The target was a THIF-type NAD/FAD binding fold domain-containing protein from the Bacillus cereus group, possibly a single domain of it: MIQLYPFNVDIPIHIVQVGTGGTGSLVAQYVAQQMVTSRITEIKGILADADSIEEKNLRNQYFIKNEIGKKKADVLAKRYSNPFGIDLRSYSEEYIETTDLLMKLFDSLKVNNKKESIKILISCVDNNCAIRS

The starting binder was an antibody Fv: VH: DVQLQESGPSLVKPSQTLSLTCSVTGDSEDALYISWIRKFPGNRLEYMGFVNEFDITYYNPSLKSRISITRDTSKNQYYLDLNSVTTEDTATYYCANKDLDYWGQGTLVTVSA VL: DIVLTQSPATLSVTPGNSVSLSCRASQSVGAQLHWYQQKSHESPRLLIKYATTLNSGIPSRFSGSGSGTDFTLSINSVETEDFGMYFCQQDKRHPRTFGGGTKLEIK

Computed backbone of the complex, before any changes:
């Protein structure tokens, strides 16, 4: 279990998770749980994944039949954001394949220009997830 | 419910910049995902691009670097600029939401000398 | 770009008869295919979303079917207010694209 309790609880934490299928859907749930229970003054996240929900996803991922055709990232972000009072957004327009786009996603979470924040990238590809700050 | 309305000049000269505004009314106080779409004479529709709730933009490659989509959330207005227009840019221009289920009324822009 | 090809280009029908409109995609779009109606001097109106789901407020005489590359919009017992243009639209891949349209007109 990863603890999200830094030395300075006043420093914003910004999370971008790439990939929301398979293991990524489980990691997204865990990330949302940590955002709900965090003592950090500002914690925000984005789920980024261009994949759509298909019938095959109903057997082994956290999706239901009436969600077929919708974007995985949009569904998960909506599921976890407002009901739990956390700022978890989605970006489902394209896959994140460039550093420029990734930095645009992190920049979209900033409240003030150039304020210091802890940036956490969670990359879930196939059956692997990696964390980088 | 939100309502969208396009405004701007109906006539633009070649080589100028076409500038349109999408005004949003209704209960939303938050930034919106706004798309721009145009319909050419002959009923061909073209998706031009978006600005999303987080100020991230996408532009159709067919418009190359001529297009800019911006916003002013304090005015609840979203802007389309199309540079260096030609008569081929004559079309009815629409703004719409993310899911393309709410559209403005459309505004015809004619590009003519 | 994903090309959507609609057929027929024009369909003449007597009110009361049923019709089917075709949309074919150049590559799979899964279920991310939507249908619009546009009457003269009006904005497009969403009829069917995700290939088969009737949009709120749309009469049940409209229905959609298909997945992948082949899609059909069906209008059971056409009414006089149904005449106009019909477009399919995909959002599986950017840029989003529209079909060339089918004009539904009175016979």

HC and LC denote the binder's heavy and light chains, each numbered sequentially rather than by an antibody scheme. Target residues are labelled as such. All structures were computer models, and all binding outcomes were predicted from them rather than measured.

The site spanned loops, strands and helices. At the start, HC Tyr33, HC Phe50 and LC His94 gathered around target Glu93. HC Phe54 lay against target Arg89 and Ser108, HC Ile56 rested on target Tyr91, and HC Lys98 formed a salt bridge with target Asp74. LC Gln32 and LC Tyr50 met the target loops carrying Ser52, Gly69 and Lys70.

## Round 1: HC 31

Serine in place of HC Ala31, in CDR-H1, was inferior to the starting design by the score. Neither side chain kept a lasting contact with the target, so the contacts did not explain the loss.

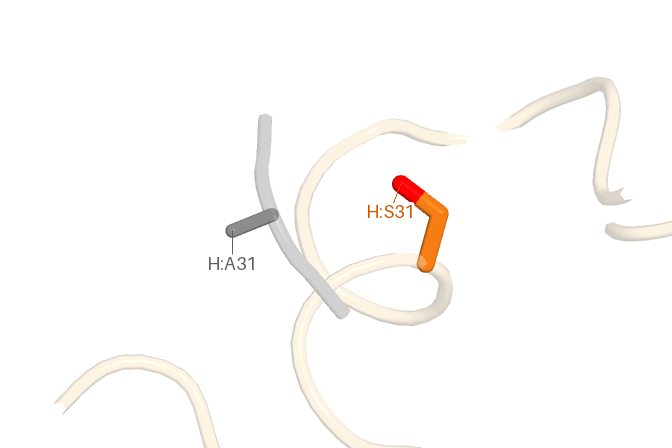
Serine in place of HC Ala31, with no target residue near enough to draw; close-ups show old side chains in gray, new ones in orange and target residues in blue. Dashes in these pictures mark polar contacts in a single prediction; the description keeps to bonds found in a majority of the models.

## Round 2: HC 50 and LC 50

Lysine in place of HC Phe50 (CDR-H2), together with serine in place of LC Tyr50 (CDR-L2), was expected to hurt. The lysine added a salt bridge to target Glu93. The serine hydrogen-bonded to the backbone of target Gly69 but gave up tyrosine's packing on Gly69 and Lys70.

The binder shifted, gaining LC contacts with target Asp51, Glu54 and Lys71, while HC Tyr33 lost its hold on target Glu93. The new polar contacts apparently did not repay what was lost, though neither mutation could be blamed alone.

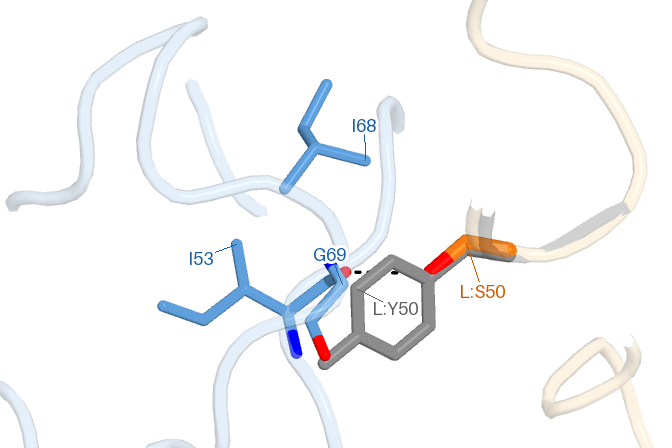
Serine in place of LC Tyr50 near target Ile53, Ile68 and Gly69, with the old binder overlaid on the new pose.

## Round 3: LC 91

With asparagine in place of LC Asp91, in CDR-L3, the design was superior by the score. Aspartate had only grazed target Lys71, whereas asparagine hydrogen-bonded to it through its own backbone. LC Gln32 also traded packing on target Gly69 for a hydrogen bond to that residue's backbone. Removing the charge may have let the loop settle differently, an indirect benefit. This became the best design so far.

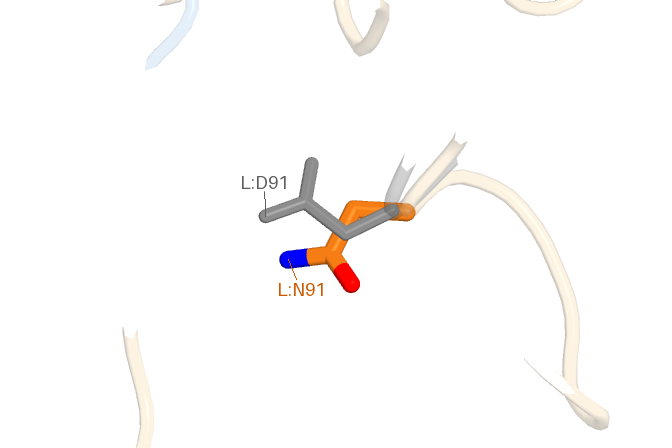
Asparagine in place of LC Asp91, with no target residue near enough to draw.

## Round 4: LC 92

Arginine in place of LC Lys92, also in CDR-L3, left the score about level and was not kept. Lysine had skimmed target Lys71, and arginine skimmed target Ser52 and Glu54 as well. The charge was unchanged, and such glancing contacts seemed to add little.

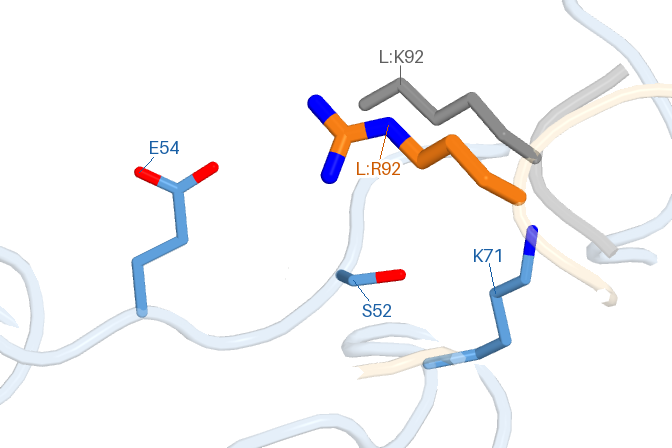
Arginine in place of LC Lys92, with target Ser52, Glu54 and Lys71.

## Round 5: HC 33 and LC 50

Lysine in place of HC Tyr33 (CDR-H1) and arginine in place of LC Tyr50 were together expected to hurt badly. The complex could no longer be modelled reliably. The pair removed one ring from target Glu93 and another from target Gly69 and Lys70. Arginine may also have been repelled by that lysine-bearing loop, but the two effects could not be separated.

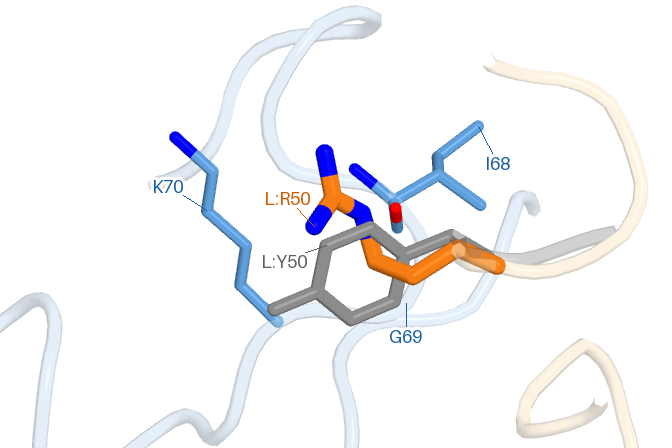
Arginine in place of LC Tyr50, with target Ile68, Gly69 and Lys70.

## Round 6: HC 50 and HC 54

Two CDR-H2 mutations, asparagine in place of HC Phe50 and aspartate in place of HC Phe54, scored about the same as the best design so far. Asparagine largely lost the packing on target Glu93. Aspartate lost target Ser108 but stayed against target Arg89 and formed a salt bridge with it.

Elsewhere, HC Glu29 paired with target Lys78, HC Tyr58 met target Glu94, and LC Gln32 leaned on target Ser52. These gains may have offset the missing rings. Neither mutation was kept.

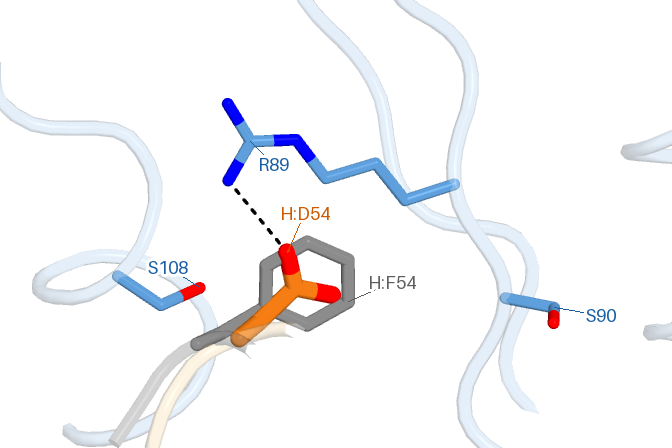
Aspartate in place of HC Phe54, with target Arg89, Ser90 and Ser108.

## Round 7: HC 56

Methionine in place of HC Ile56, in CDR-H2, was expected neither to help nor to hurt. Both lay against target Tyr91 and Leu105, and the longer methionine also reached target Ser108. Either hydrophobic side chain seemed to suit this nonpolar patch, and isoleucine stayed.

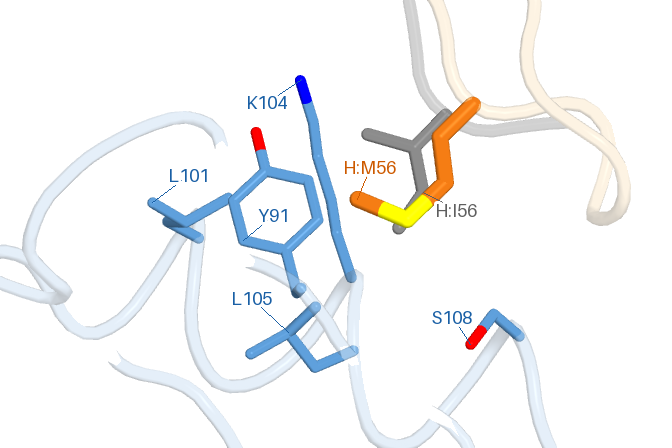
Methionine in place of HC Ile56, with target Tyr91, Leu101, Lys104, Leu105 and Ser108.

## Round 8: HC 56 and LC 32

Serine in place of HC Ile56, combined with methionine in place of LC Gln32 (CDR-L1), was far inferior by the score. No dependable binding arrangement emerged. Serine was probably too small and polar to cover target Tyr91 and Leu105, and methionine could not reproduce glutamine's hydrogen bonds to target Ser52 and Gly69. Either loss, or both, could have been responsible.

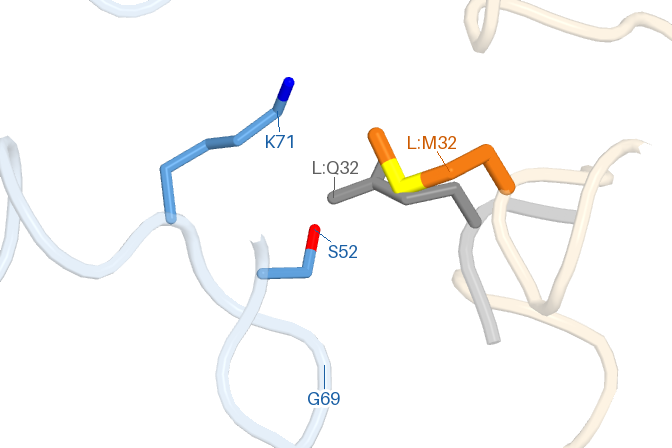
Methionine in place of LC Gln32, with target Ser52, Gly69 and Lys71.

## Round 9: LC 93

Tryptophan in place of LC Arg93, in CDR-L3, was expected to hurt severely. Arginine had only brushed target Tyr95, and tryptophan found no stable partner. HC Phe54 gained contact with target Ser90, while LC His94 stopped packing on target Glu93. The bulky ring may have disturbed its neighbour, though these small changes did not fully explain so large a drop.

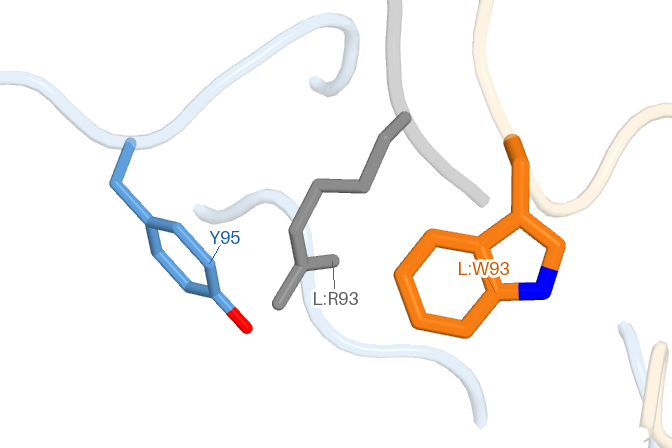
Tryptophan in place of LC Arg93, with target Tyr95.

## Round 10: LC 32

Glutamate in place of LC Gln32 was expected to help. It kept the hydrogen bond to target Ser52, rested against target Gly69 instead of bonding to its backbone, and added a salt bridge with target Lys71. Glutamate has nearly the shape of glutamine, so the gain probably came from placing a negative charge beside that lysine. This became the best design so far, carrying LC Asn91 forward too.

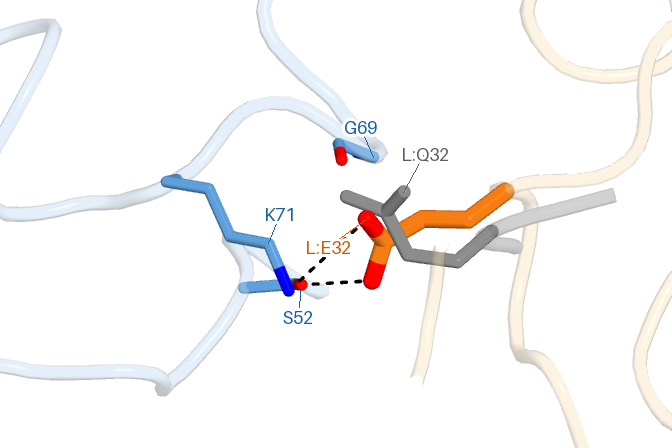
Glutamate in place of LC Gln32, with target Ser52, Gly69 and Lys71.

## Round 11: LC 50

The design with aspartate in place of LC Tyr50 was inferior by the score. Tyrosine had covered target Gly69 and Lys70, while aspartate made only faint contact with Gly69. Its charge suited the nearby lysine in principle, but it was probably too short to pair with it or to replace the ring's packing.

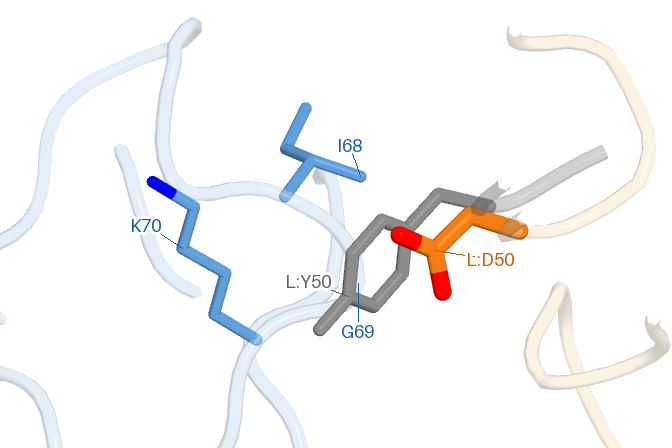
Aspartate in place of LC Tyr50, with target Ile68, Gly69 and Lys70.

## Round 12: HC 54 and LC 94

Tyrosine in place of both HC Phe54 and LC His94 (CDR-L3) made little difference to the score. HC Tyr54 lay on target Arg89 as phenylalanine had. LC Tyr94 kept the packing on target Glu93 but lost histidine's hydrogen bond.

HC Tyr58 gained contact with target Glu94, and LC Arg93 settled on target Tyr95 while nearing the like charge of target Lys71. Gains and losses seemed to cancel, and the pair was dropped.

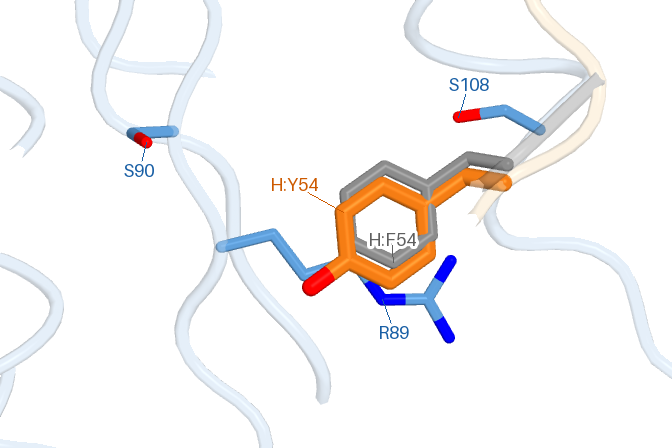
Tyrosine in place of HC Phe54, with target Arg89, Ser90 and Ser108.

## Round 13: LC 96

No real change was expected from lysine in place of LC Arg96, in CDR-L3. Both residues offered a positive charge at the fringe of target Glu93 without engaging it firmly. Arginine was retained.

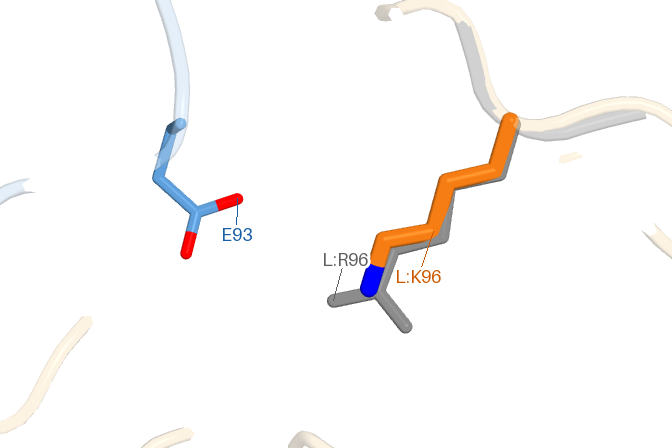
Lysine in place of LC Arg96, with target Glu93.

## Round 14: LC 50

Leucine in place of LC Tyr50 roughly tied with the best design so far by the score. It lost target Lys70 but still sat against target Gly69, where the lack of a side chain leaves backbone open to close packing. Covering that spot apparently did not require a ring. Tyrosine stayed.

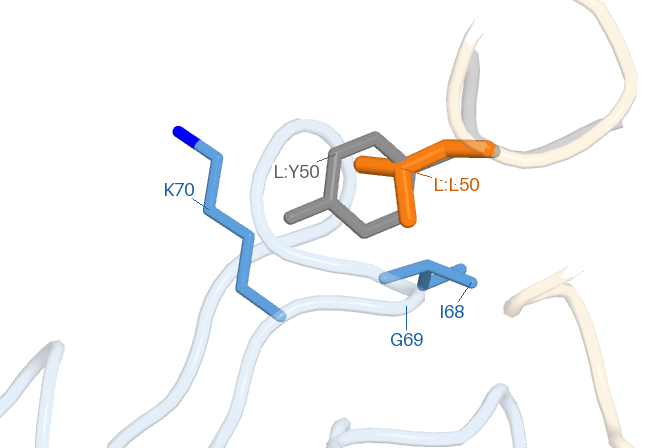
Leucine in place of LC Tyr50, with target Ile68, Gly69 and Lys70.

## Round 15: LC 32

With tryptophan in place of LC Glu32, the design was far inferior by the score. The model gave no trustworthy placement of the binder. Tryptophan removed the carboxylate that had engaged target Ser52 and Lys71, and its bulk probably fitted poorly beside target Gly69.

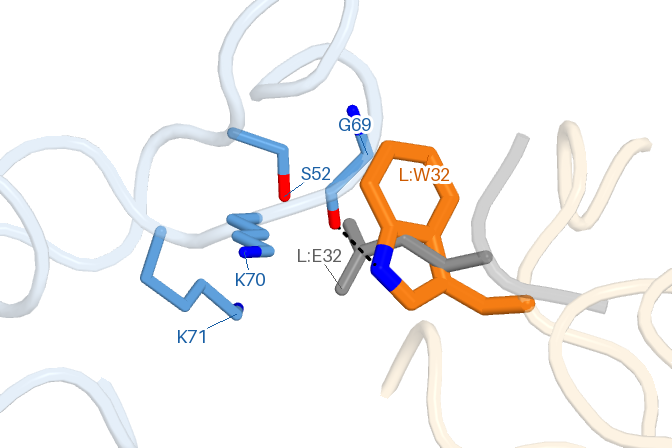
Tryptophan in place of LC Glu32, with target Ser52, Gly69, Lys70 and Lys71.

## Round 16: HC 33 and HC 54

Phenylalanine in place of HC Tyr33, along with leucine in place of HC Phe54, was superior by the score. HC Phe33 still lay against target Glu93, without tyrosine's hydrogen bond. HC Leu54 contacted target Arg89 and Ser108, whereas phenylalanine had by then been reaching only Arg89.

HC Lys98 and LC Arg96 both gained salt bridges with target Glu93. Removing the hydroxyl may have freed that carboxylate for charged partners, although neither mutation was tested alone. Both were carried into the new best design so far.

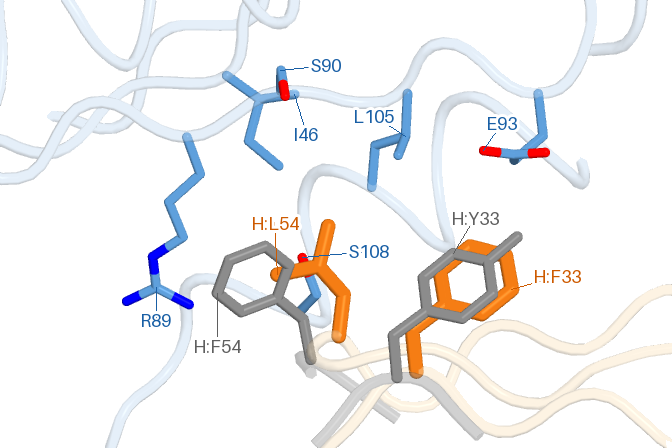
Phenylalanine in place of HC Tyr33 and leucine in place of HC Phe54, with target Ile46, Arg89, Ser90, Glu93, Leu105 and Ser108.

## Round 17: LC 50

Glutamate in place of LC Tyr50 left the score essentially unchanged and was not adopted. Unlike the shorter aspartate, it preserved packing on target Gly69 and Lys70 and formed a salt bridge with Lys70. That bridge may only have made up for the lost ring and the cost of shielding a charge from water.

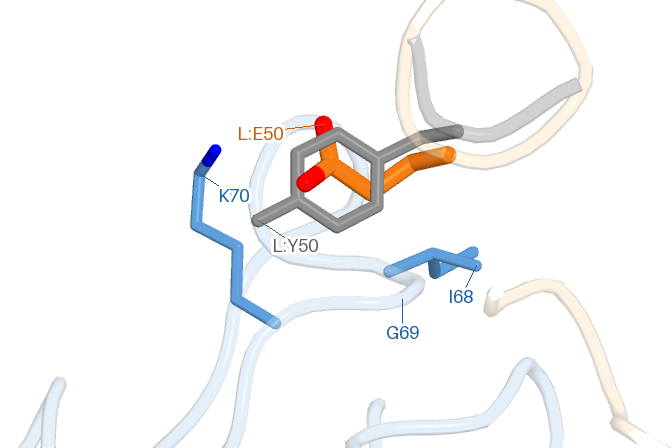
Glutamate in place of LC Tyr50, with target Ile68, Gly69 and Lys70.

## The final design

The best design overall came from round 16: VH: DVQLQESGPSLVKPSQTLSLTCSVTGDSEDALFISWIRKFPGNRLEYMGFVNELDITYYNPSLKSRISITRDTSKNQYYLDLNSVTTEDTATYYCANKDLDYWGQGTLVTVSA VL: DIVLTQSPATLSVTPGNSVSLSCRASQSVGAELHWYQQKSHESPRLLIKYATTLNSGIPSRFSGSGSGTDFTLSINSVETEDFGMYFCQQNKRHPRTFGGGTKLEIK

It carried HC Phe33, HC Leu54, LC Glu32 and LC Asn91. It was far superior to the start by the score, and its interface was predicted with confidence.

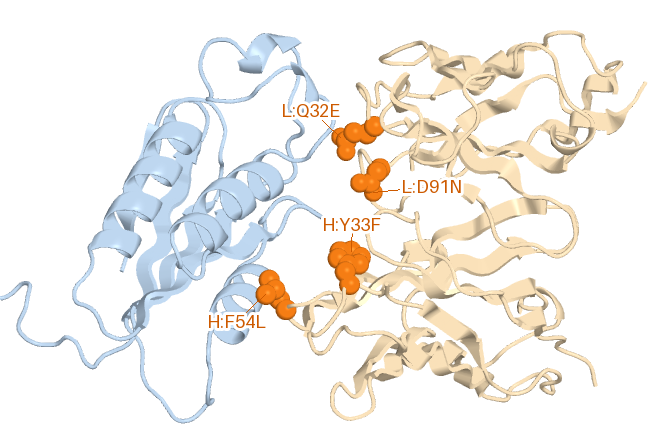
The whole final complex, with the target in pale blue, the binder in pale orange and side chains that differ from the start as orange spheres.

## What this target wants

The predictions favored surrounding target Glu93 with rings and positive charges. HC Phe33 and HC Phe50 supplied packing, LC His94 a hydrogen bond, and LC Arg96 and HC Lys98 salt bridges, with HC Lys98 also holding target Asp74. Beside this cluster, they favored a hydrophobic residue such as isoleucine or methionine at HC 56, over target Tyr91 and Leu105. HC 54, by target Arg89, appeared more tolerant, with leucine in the best design.

On the LC side, they favored glutamate at LC 32, bridging target Ser52 and Lys71, and asparagine over aspartate at LC 91. LC 50 seemed to need enough reach to pack on target Gly69, which tyrosine, leucine and glutamate provided about equally well.

The predictions disfavored tryptophan at LC 32 or LC 93, aspartate at LC 50 and serine at HC 31. They also disfavored the pairs that put lysine at HC 33 or HC 50 while changing LC Tyr50, and the pair that made HC 56 small and polar while making LC 32 nonpolar. A new salt bridge did not guarantee a predicted gain, and the bridges that accompanied gains were those added with the existing packing preserved.